Our target is the MRG domain of the chromatin modification-related protein EAF3 from Kluyveromyces lactis.

Here is its sequence: SHPKIHIKVPISLRSVLVDDWENVTKDRKLVQLPSERPIEHILSQFYADTSNSTSSVVEQAQLSEFLQGIKLYFNLSLGKLLLYRLERIQYAELLKAHSEKQYTEIYGIIHLLRLVTLLPEMMESSNVDDQTAKILVKQCDILLEWIAINIARKNFPVDPYINTSSQYEGVAL

And here is the starting nanobody, numbered straight along the chain: QVQLQESGGGLVQPGGSLRLSCAASGFTFSDYAMGWVRQAPGEGREWVSAISGNDVLRYYADSVKGRFTIARDNVKNTLYLLMDSLKSDDTAVYYCARPRRPGILDRDDFDYWGQGTQVTVSS

Predicted complex (target, then binder):
């Protein structure tokens, strides 16, 4: 097998993800959706911030390809890999209500972070070569650090977790 | 064939420490979240701790938080539970567990289990 690919997740984002897991799986809460700051907006801001320096054309193309890949992986993997059991009814309802939208237009930072922590597994399953994997890991590290900074500066709101009813829990669980 | 083999249990006094190990084979270990579940005499199974495949995230039940540490060695395909400050309430058979699928780990989503290792905390 291939050597394992490691990403560097900032401590503050690890805390966000552990809290997310507890909110949903223990406290039976859901992230309020559609997000006030969808993934599309977050990634567009990341691109703008990162390409404001004297980036070369090659670096800009690599960044664009990375972000297009993130969006593709998110849209393909959300329903299969990124949702807790409690979230499945919410997901189905959003599909019906927003059938014209990509999931990256509905979901926000929490679900994006879930994707990024699974990217090493996805890259290994797709047999990505070692050099490409190294580039992607570096880009993930940059994105995660940018997210951590912007959360600390409160540059995008974190969507609140809302309580579920007993009726919802009975159907969902 | 998925195989999970626990070891490291034993008898220990209150306040003592133990290190549990779980040797895993028959699957790509690093692709899966792993966890520890325990069962006290006459009780159902209680979720204890879990760790993501790439060791980015570690989760603990409230009853063990601050006292237990989960860890993994993806080179040796081994899961660990470092238990400190043991109490009589920690007496149980401890099982190494794996979920059915890779991906994010929901609470209590384990489908594969080892034989277990007995931990007894007694004065």
């Amino acid at each position: 097998s291939h050597p394992k690919i490691h990403i560097k997740v900032p401590i503050s984002l690890r805390s966000v993800l552990v809290d997310d897991w507890e909110n949903v799986t223990k406290d039976r809460k859901l992230v309020q959706l559609p997000s006030e700051r969808p993934i599309e907006h977050i990634l567009s801001q990341f691109y703008a911030d990162t390409s404001n320096s004297t980036s070369s054309v090659v670096e800009q193309a690599q960044l664009s390809e990375f972000l297009q890949g993130i969006k593709l992986y998110f849209n393909l993997s959300l329903g299969k890999l990124l949702l807790y059991r409690l979230e499945r009814i919410q997901y189905a309802e959003l599909l019906k209500a927003h059938s014209e939208k990509q999931y990256t237009e509905i979901y926000g930072i929490i679900h994006l972070l879930r994707l990024v922590t699974l990217l090493p597994e996805m890259m290994e399953s797709s047999n990505v070569d070692d050099q490409t994997a190294k580039i992607l890991v570096k880009q993930c590290d940059i994105l995660l650090e940018w997210i951590a900074i912007n959360i600390a500066r409160k540059n995008f709101p974190v969507d609140p977790y809302i309580n579920t009813s007993s009726q919802y829990e009975g159907v969902a669980l | 064939q998925v195989q999970l083999q626990e070891s490291g249990g034993g008898l220990v006094q209150p306040g003592g420490s133990l290190r549990l190990s779980c040797a895993a084979s028959g699957f790509t270990f690093s692709d899966y979240a792993m966890g520890w579940v325990r069962q006290a005499p006459g009780e159902g199974r209680e979720w204890v701790s879990a760790i993501s495949g790439n060791d980015v995230l570690r989760y603990y039940a409230d009853s063990v938080k601050g006292r237990f540490t989960i860890a993994r060695d993806n080179v040796k395909n081994t899961l660990y539970l470092l238990m400190d400050s043991l109490k009589s309430d920690d007496t149980a058979v401890y099982y190494c567990a794996r979920p059915r699928r890779p991906g994010i780990l929901d609470r209590d989503d384990f489908d594969y289990w080892g034989q277990g290792t007995q931990v007894t905390v007694s004065s």

All the structures and binding outcomes that follow were computed, and none was measured.

Let's talk about Asp106Asn with Arg107Gln, both in the nanobody's CDR3. Together they badly hurt predicted binding, so the starting design remained the parent, the one on which further edits were made. Asp106 had rested against the target's Tyr84 and hydrogen-bonded to the backbone of its Arg85, while asparagine only grazed Arg85. Arg107 had lain against the target's Trp21 and Lys26, while glutamine found no lasting partner. Two neutral amides seemed poor substitutes for these charged side chains, though this design could not tell us which loss cost more.

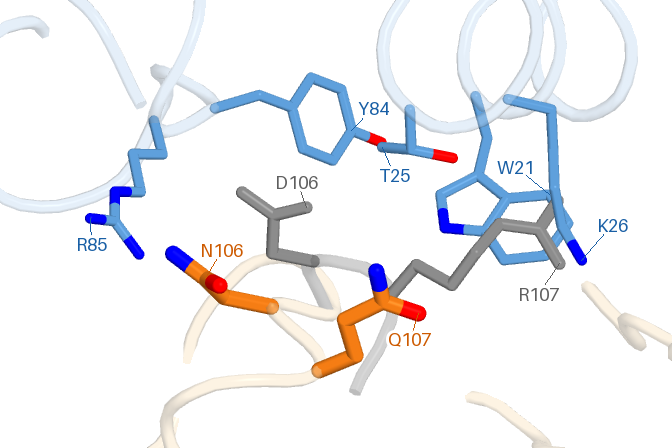
Asp106Asn and Arg107Gln, with old side chains in gray, new ones in orange, and target residues including Trp21, Lys26, Tyr84 and Arg85 in blue. Only one of the repeated predictions is pictured each time, with dashes for its possible hydrogen bonds; the discussion ignores those that don't recur across predictions.

For Asp31Leu in CDR1 with Gly103Phe in CDR3, the prediction was better binding, and this design became the parent. Asp31 had held its negative charge near the target's Glu124, also negative. Leucine removed that pairing and settled against the target's Glu121 and Ser125. Gly103 had hardly reached the target's Leu81 and Leu118, whereas phenylalanine met both, along with Glu121 and Met122. Either relieving repulsion or covering a greasy patch could have helped, and the pair alone did not separate the two.

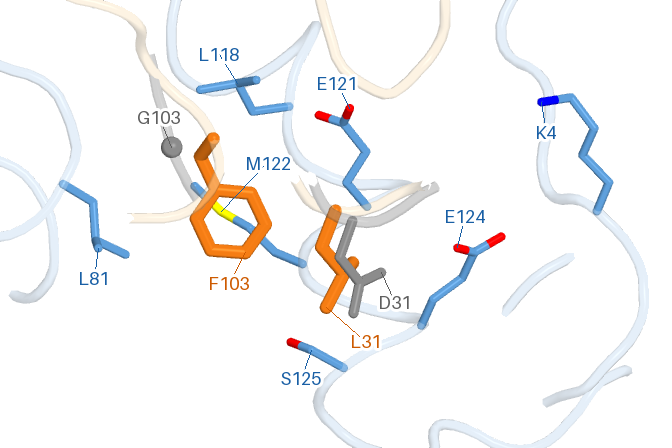
Asp31Leu and Gly103Phe beside the target's Leu81, Leu118, Glu121, Met122, Glu124 and Ser125.

When Arg101Asn and Phe103Leu were introduced into CDR3, the modelled complex was about as tight as before, and the parent stayed. Arg101 had sat near another positive charge, the target's Arg88. Asparagine ended that encounter and merely brushed the target's Lys80, Leu81 and Leu83. Leucine at 103 kept most of the ring's partners but lost the target's Met122. Both edits might have been harmless, or a gain might have cancelled a loss.

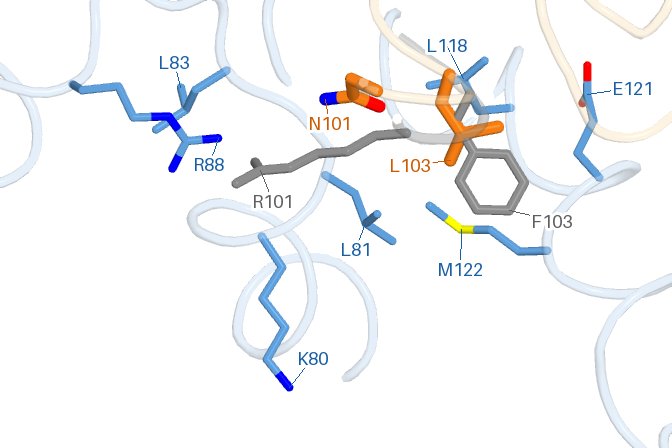
Arg101Asn and Phe103Leu near the target's Leu81, Arg88, Leu118 and Met122.

The next design tried Phe103Trp, and binding dropped, according to the model. Tryptophan touched the same target residues as phenylalanine and even added a hydrogen bond to the backbone of Glu121. Nearby, however, the binder's Leu31 and Gly53 lost their contacts with that glutamate, and its Ser30 lost a hydrogen bond to the target's Glu124. The larger ring may have made room for itself at its neighbours' expense.

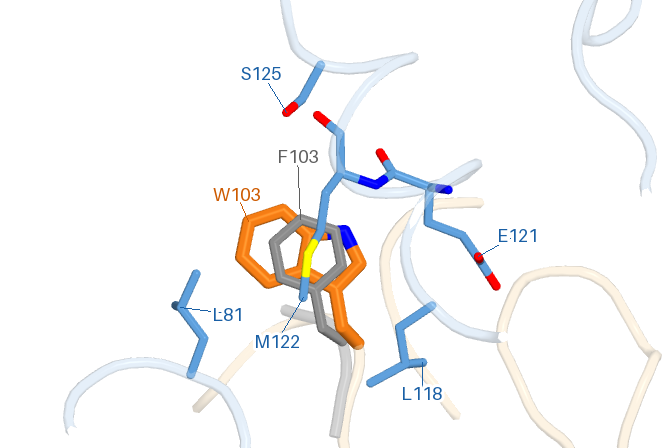
Phe103Trp among the target's Leu81, Leu118, Glu121 and Met122.

In the case of Phe103Leu alone, affinity was expected to decrease. Leucine again reached the target's Leu81, Leu118 and Glu121 but fell short of Met122, so the parent kept its phenylalanine. Recall that this same edit had broken even when paired with Arg101Asn. That comparison suggested that removing the positive charge near the target's Arg88 had offset the cost, although Arg101Asn was never tested by itself.

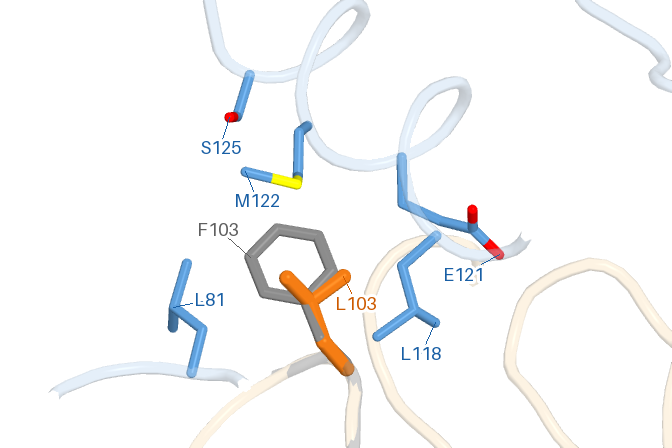
Phe103Leu with the target's Leu81, Leu118, Glu121 and Met122.

Let's turn to Ile104Trp with Arg107Ser, both in CDR3. This pair did great harm to predicted binding. Ile104 had fitted against a target loop at Leu82, Leu83 and Tyr84. Of those, tryptophan kept only Tyr84, reaching instead to the target's Arg114 and Leu118. Serine at 107 still touched the target's Trp21 but no longer its Lys26. A poor fit of the bulky ring to that loop, the shorter reach of serine, or both could have been responsible.

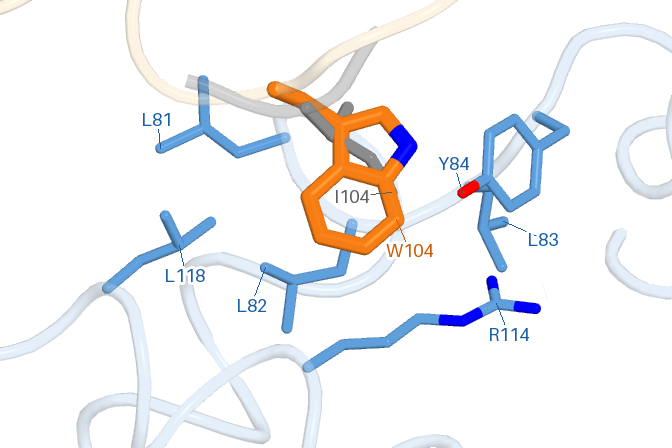
Ile104Trp beside the target's Leu82, Leu83, Tyr84, Arg114 and Leu118.

For Tyr59Asn, in CDR2, the computed verdict was worse binding. Tyrosine had spanned Val18 and Trp21 on a target helix, while asparagine retained only Trp21. The binder's neighbouring Leu57 also came away from the target's Arg14. A broad aromatic ring probably covered this nonpolar stretch better than a small polar amide could, and Tyr59 stayed.

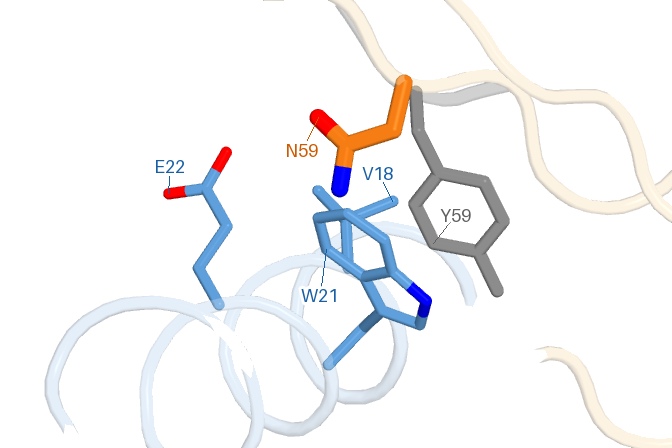
Tyr59Asn facing the target's Val18, Trp21 and Glu22.

When Phe103Gly was introduced, the predicted complex was about as tight as the parent's, and the parent was retained. The ring's contacts all but vanished, yet the binder's Ile104 gained a backbone-to-backbone hydrogen bond with the target's Leu81 and new contacts with its Arg114 and Leu118. Perhaps flexible glycine let the loop compensate in a way that leucine and tryptophan did not. Notice also that this design was simply the starting nanobody plus Asp31Leu. Since it matched the parent, the earlier gain most likely came mainly from position 31.

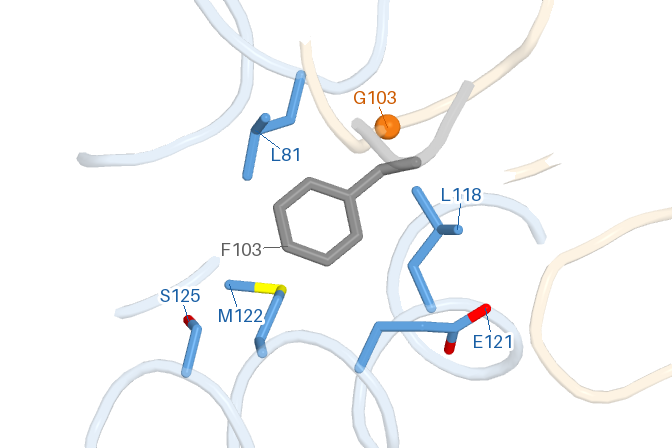
Phe103Gly near the target's Leu81, Leu118, Glu121 and Met122.

With Gly53Lys, in CDR2, affinity was expected to fall steeply. The glycine backbone had hydrogen-bonded to the target's Glu121. You might imagine lysine forming a salt bridge there, but it only leaned against the glutamate, and the backbone bond disappeared. The binder's Leu31 also lost Glu121, and its Asn54 lost a hydrogen bond to the backbone of the target's Thr117. There was apparently too little room for a long side chain, however suitable its charge.

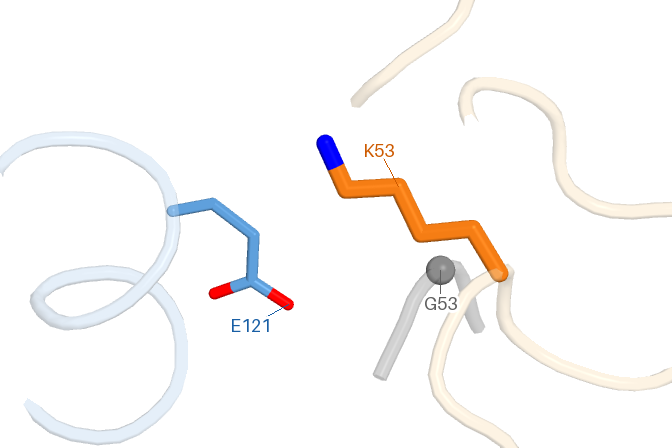
Gly53Lys next to the target's Glu121.

Another design tried Arg107Ile in CDR3, and modelled binding weakened. Isoleucine held on to the target's Trp21 but not its Lys26, which also lost its salt bridge with Asp62 in the binder's framework. Arginine offers a long, flexible stalk as well as a charge, and that reach may have been what the shorter, branched isoleucine lacked. Glutamine and serine here had lost Lys26 too, though each had come with a second edit.

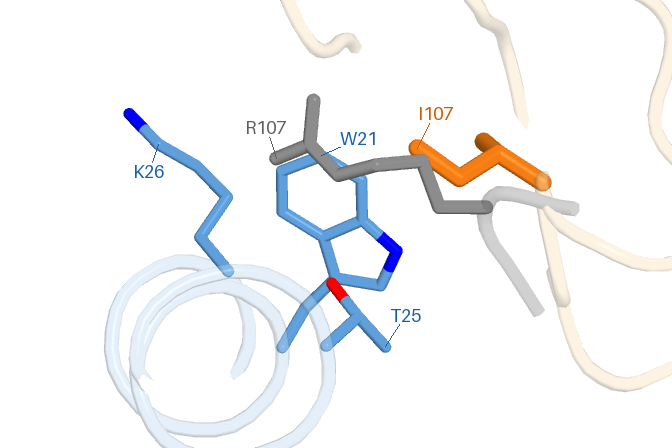
Arg107Ile alongside the target's Trp21, Thr25 and Lys26.

Let's consider Arg100Pro, also in CDR3. It helped predicted binding slightly and was carried into a new parent. Neither arginine nor proline made a stable contact with the target, so the contacts did not explain the gain. Proline restricts the backbone and might have steadied the loop, but that remained a guess.

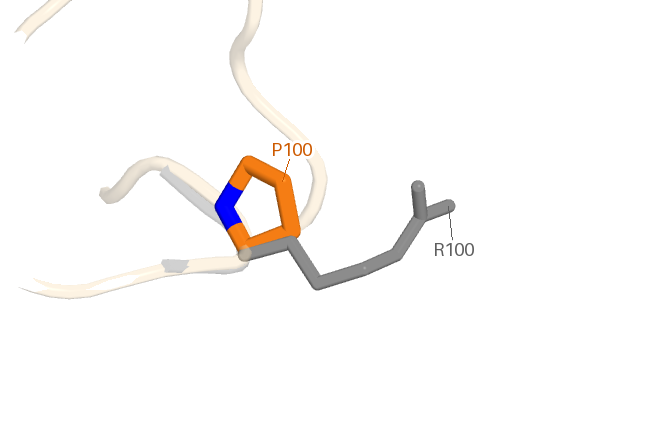
Arg100Pro, with no target residue close enough to be drawn.

For Arg58Thr, in CDR2, the prediction was no real difference, and the parent kept arginine. Both side chains only skimmed the target's Val18. The binder's Ser30 and Asn74 picked up contacts at the very start of the target chain, with no evident benefit. Although it lay between two well-engaged binder residues, Leu57 and Tyr59, position 58 seemed to contribute little.

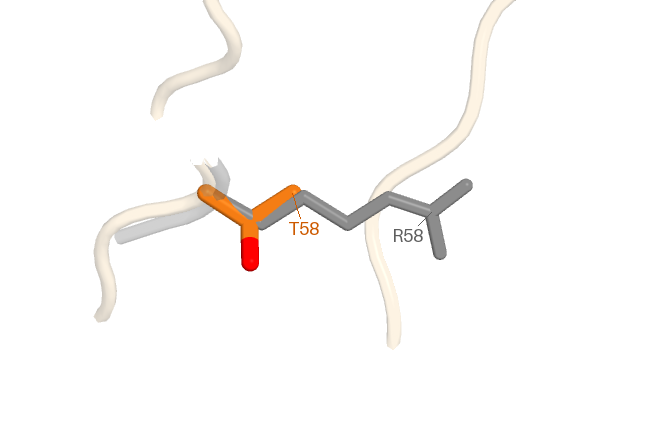
Arg58Thr, shown without target residues because none is near enough.

When Asp106Tyr was introduced into CDR3, the complex was predicted to be far weaker. Aspartate had nestled against the target's Tyr84 and Arg85 and hydrogen-bonded to the Arg85 backbone. With tyrosine, the nanobody could not be placed reliably on the target, so there were no new contacts to interpret. The site plausibly suited a compact, negatively charged hydrogen-bond acceptor, a reading that also fitted the loss of that bond with asparagine.

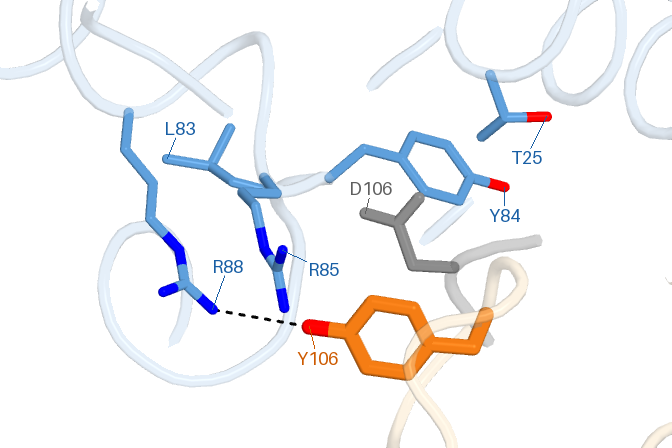
Asp106Tyr with the target's Leu83, Tyr84, Arg85 and Arg88.

The next design tried Leu105Phe in CDR3, and computed binding rose, making it the parent. Leu105 had hydrogen-bonded to the target's Trp21 through its backbone. Phenylalanine preserved that bond and also laid its side chain against the tryptophan. Next door, the binder's Ile104 gained contact with the target's Leu83, while the framework's Lys65 lost a salt bridge to the target's Glu22. Bringing two aromatic surfaces together without sacrificing the backbone bond probably outweighed that loss.

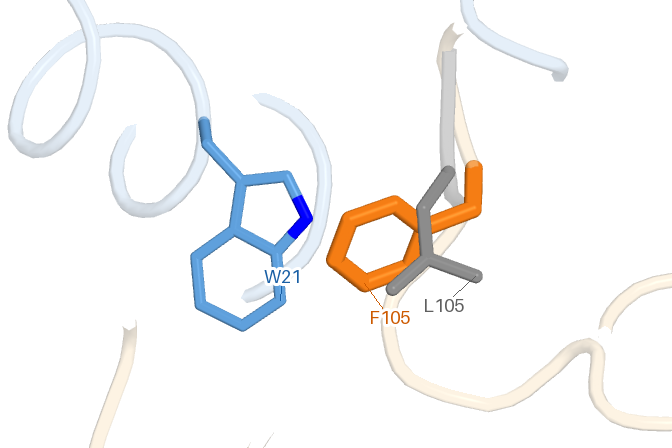
Leu105Phe beside the target's Trp21.

That was the best design overall. It carried Asp31Leu, Arg100Pro, Gly103Phe and Leu105Phe, and it was predicted to bind far better than the starting nanobody, through a confidently modelled interface.

Here is its sequence: QVQLQESGGGLVQPGGSLRLSCAASGFTFSLYAMGWVRQAPGEGREWVSAISGNDVLRYYADSVKGRFTIARDNVKNTLYLLMDSLKSDDTAVYYCARPPRPFIFDRDDFDYWGQGTQVTVSS

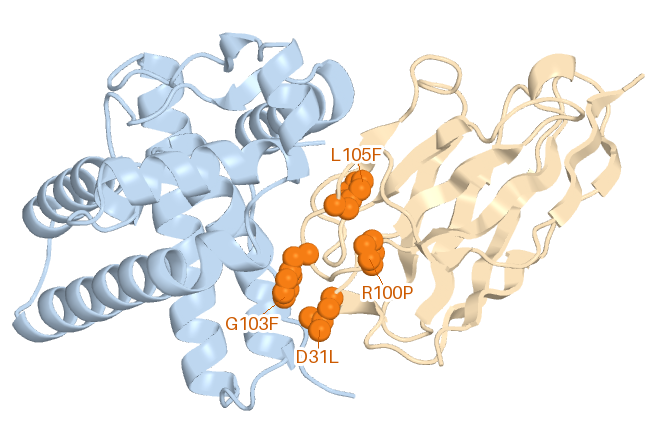
The whole final complex, with the target in pale blue, the binder in pale orange and the side chains that differ from the start as orange spheres.

So what did this target want from a binder? The predictions favored generous cover around its Trp21, with aromatic rings at binder positions 59 and 105 and a long arginine at 107 that also reached the target's Lys26. Along the target's Leu82 to Arg85, they favored a compact aspartate at binder position 106 and, less certainly, a modestly sized hydrophobic residue such as isoleucine at 104. Facing the target's Glu121 and Glu124, they favored leucine over aspartate at 31 and a glycine at 53. At binder position 103, phenylalanine and glycine did about equally well, and proline at 100 gave a small benefit. The binder's Trp47, Asn54, Val56 and Leu57 also lined the interface but were never varied.

The predictions argued against an acid at 31, bulk at 53 or 106, shorter side chains at 59 or 107, and leucine or tryptophan as lone edits at 103. On the whole, they favored added contact where it left the neighbouring backbone hydrogen bonds in place.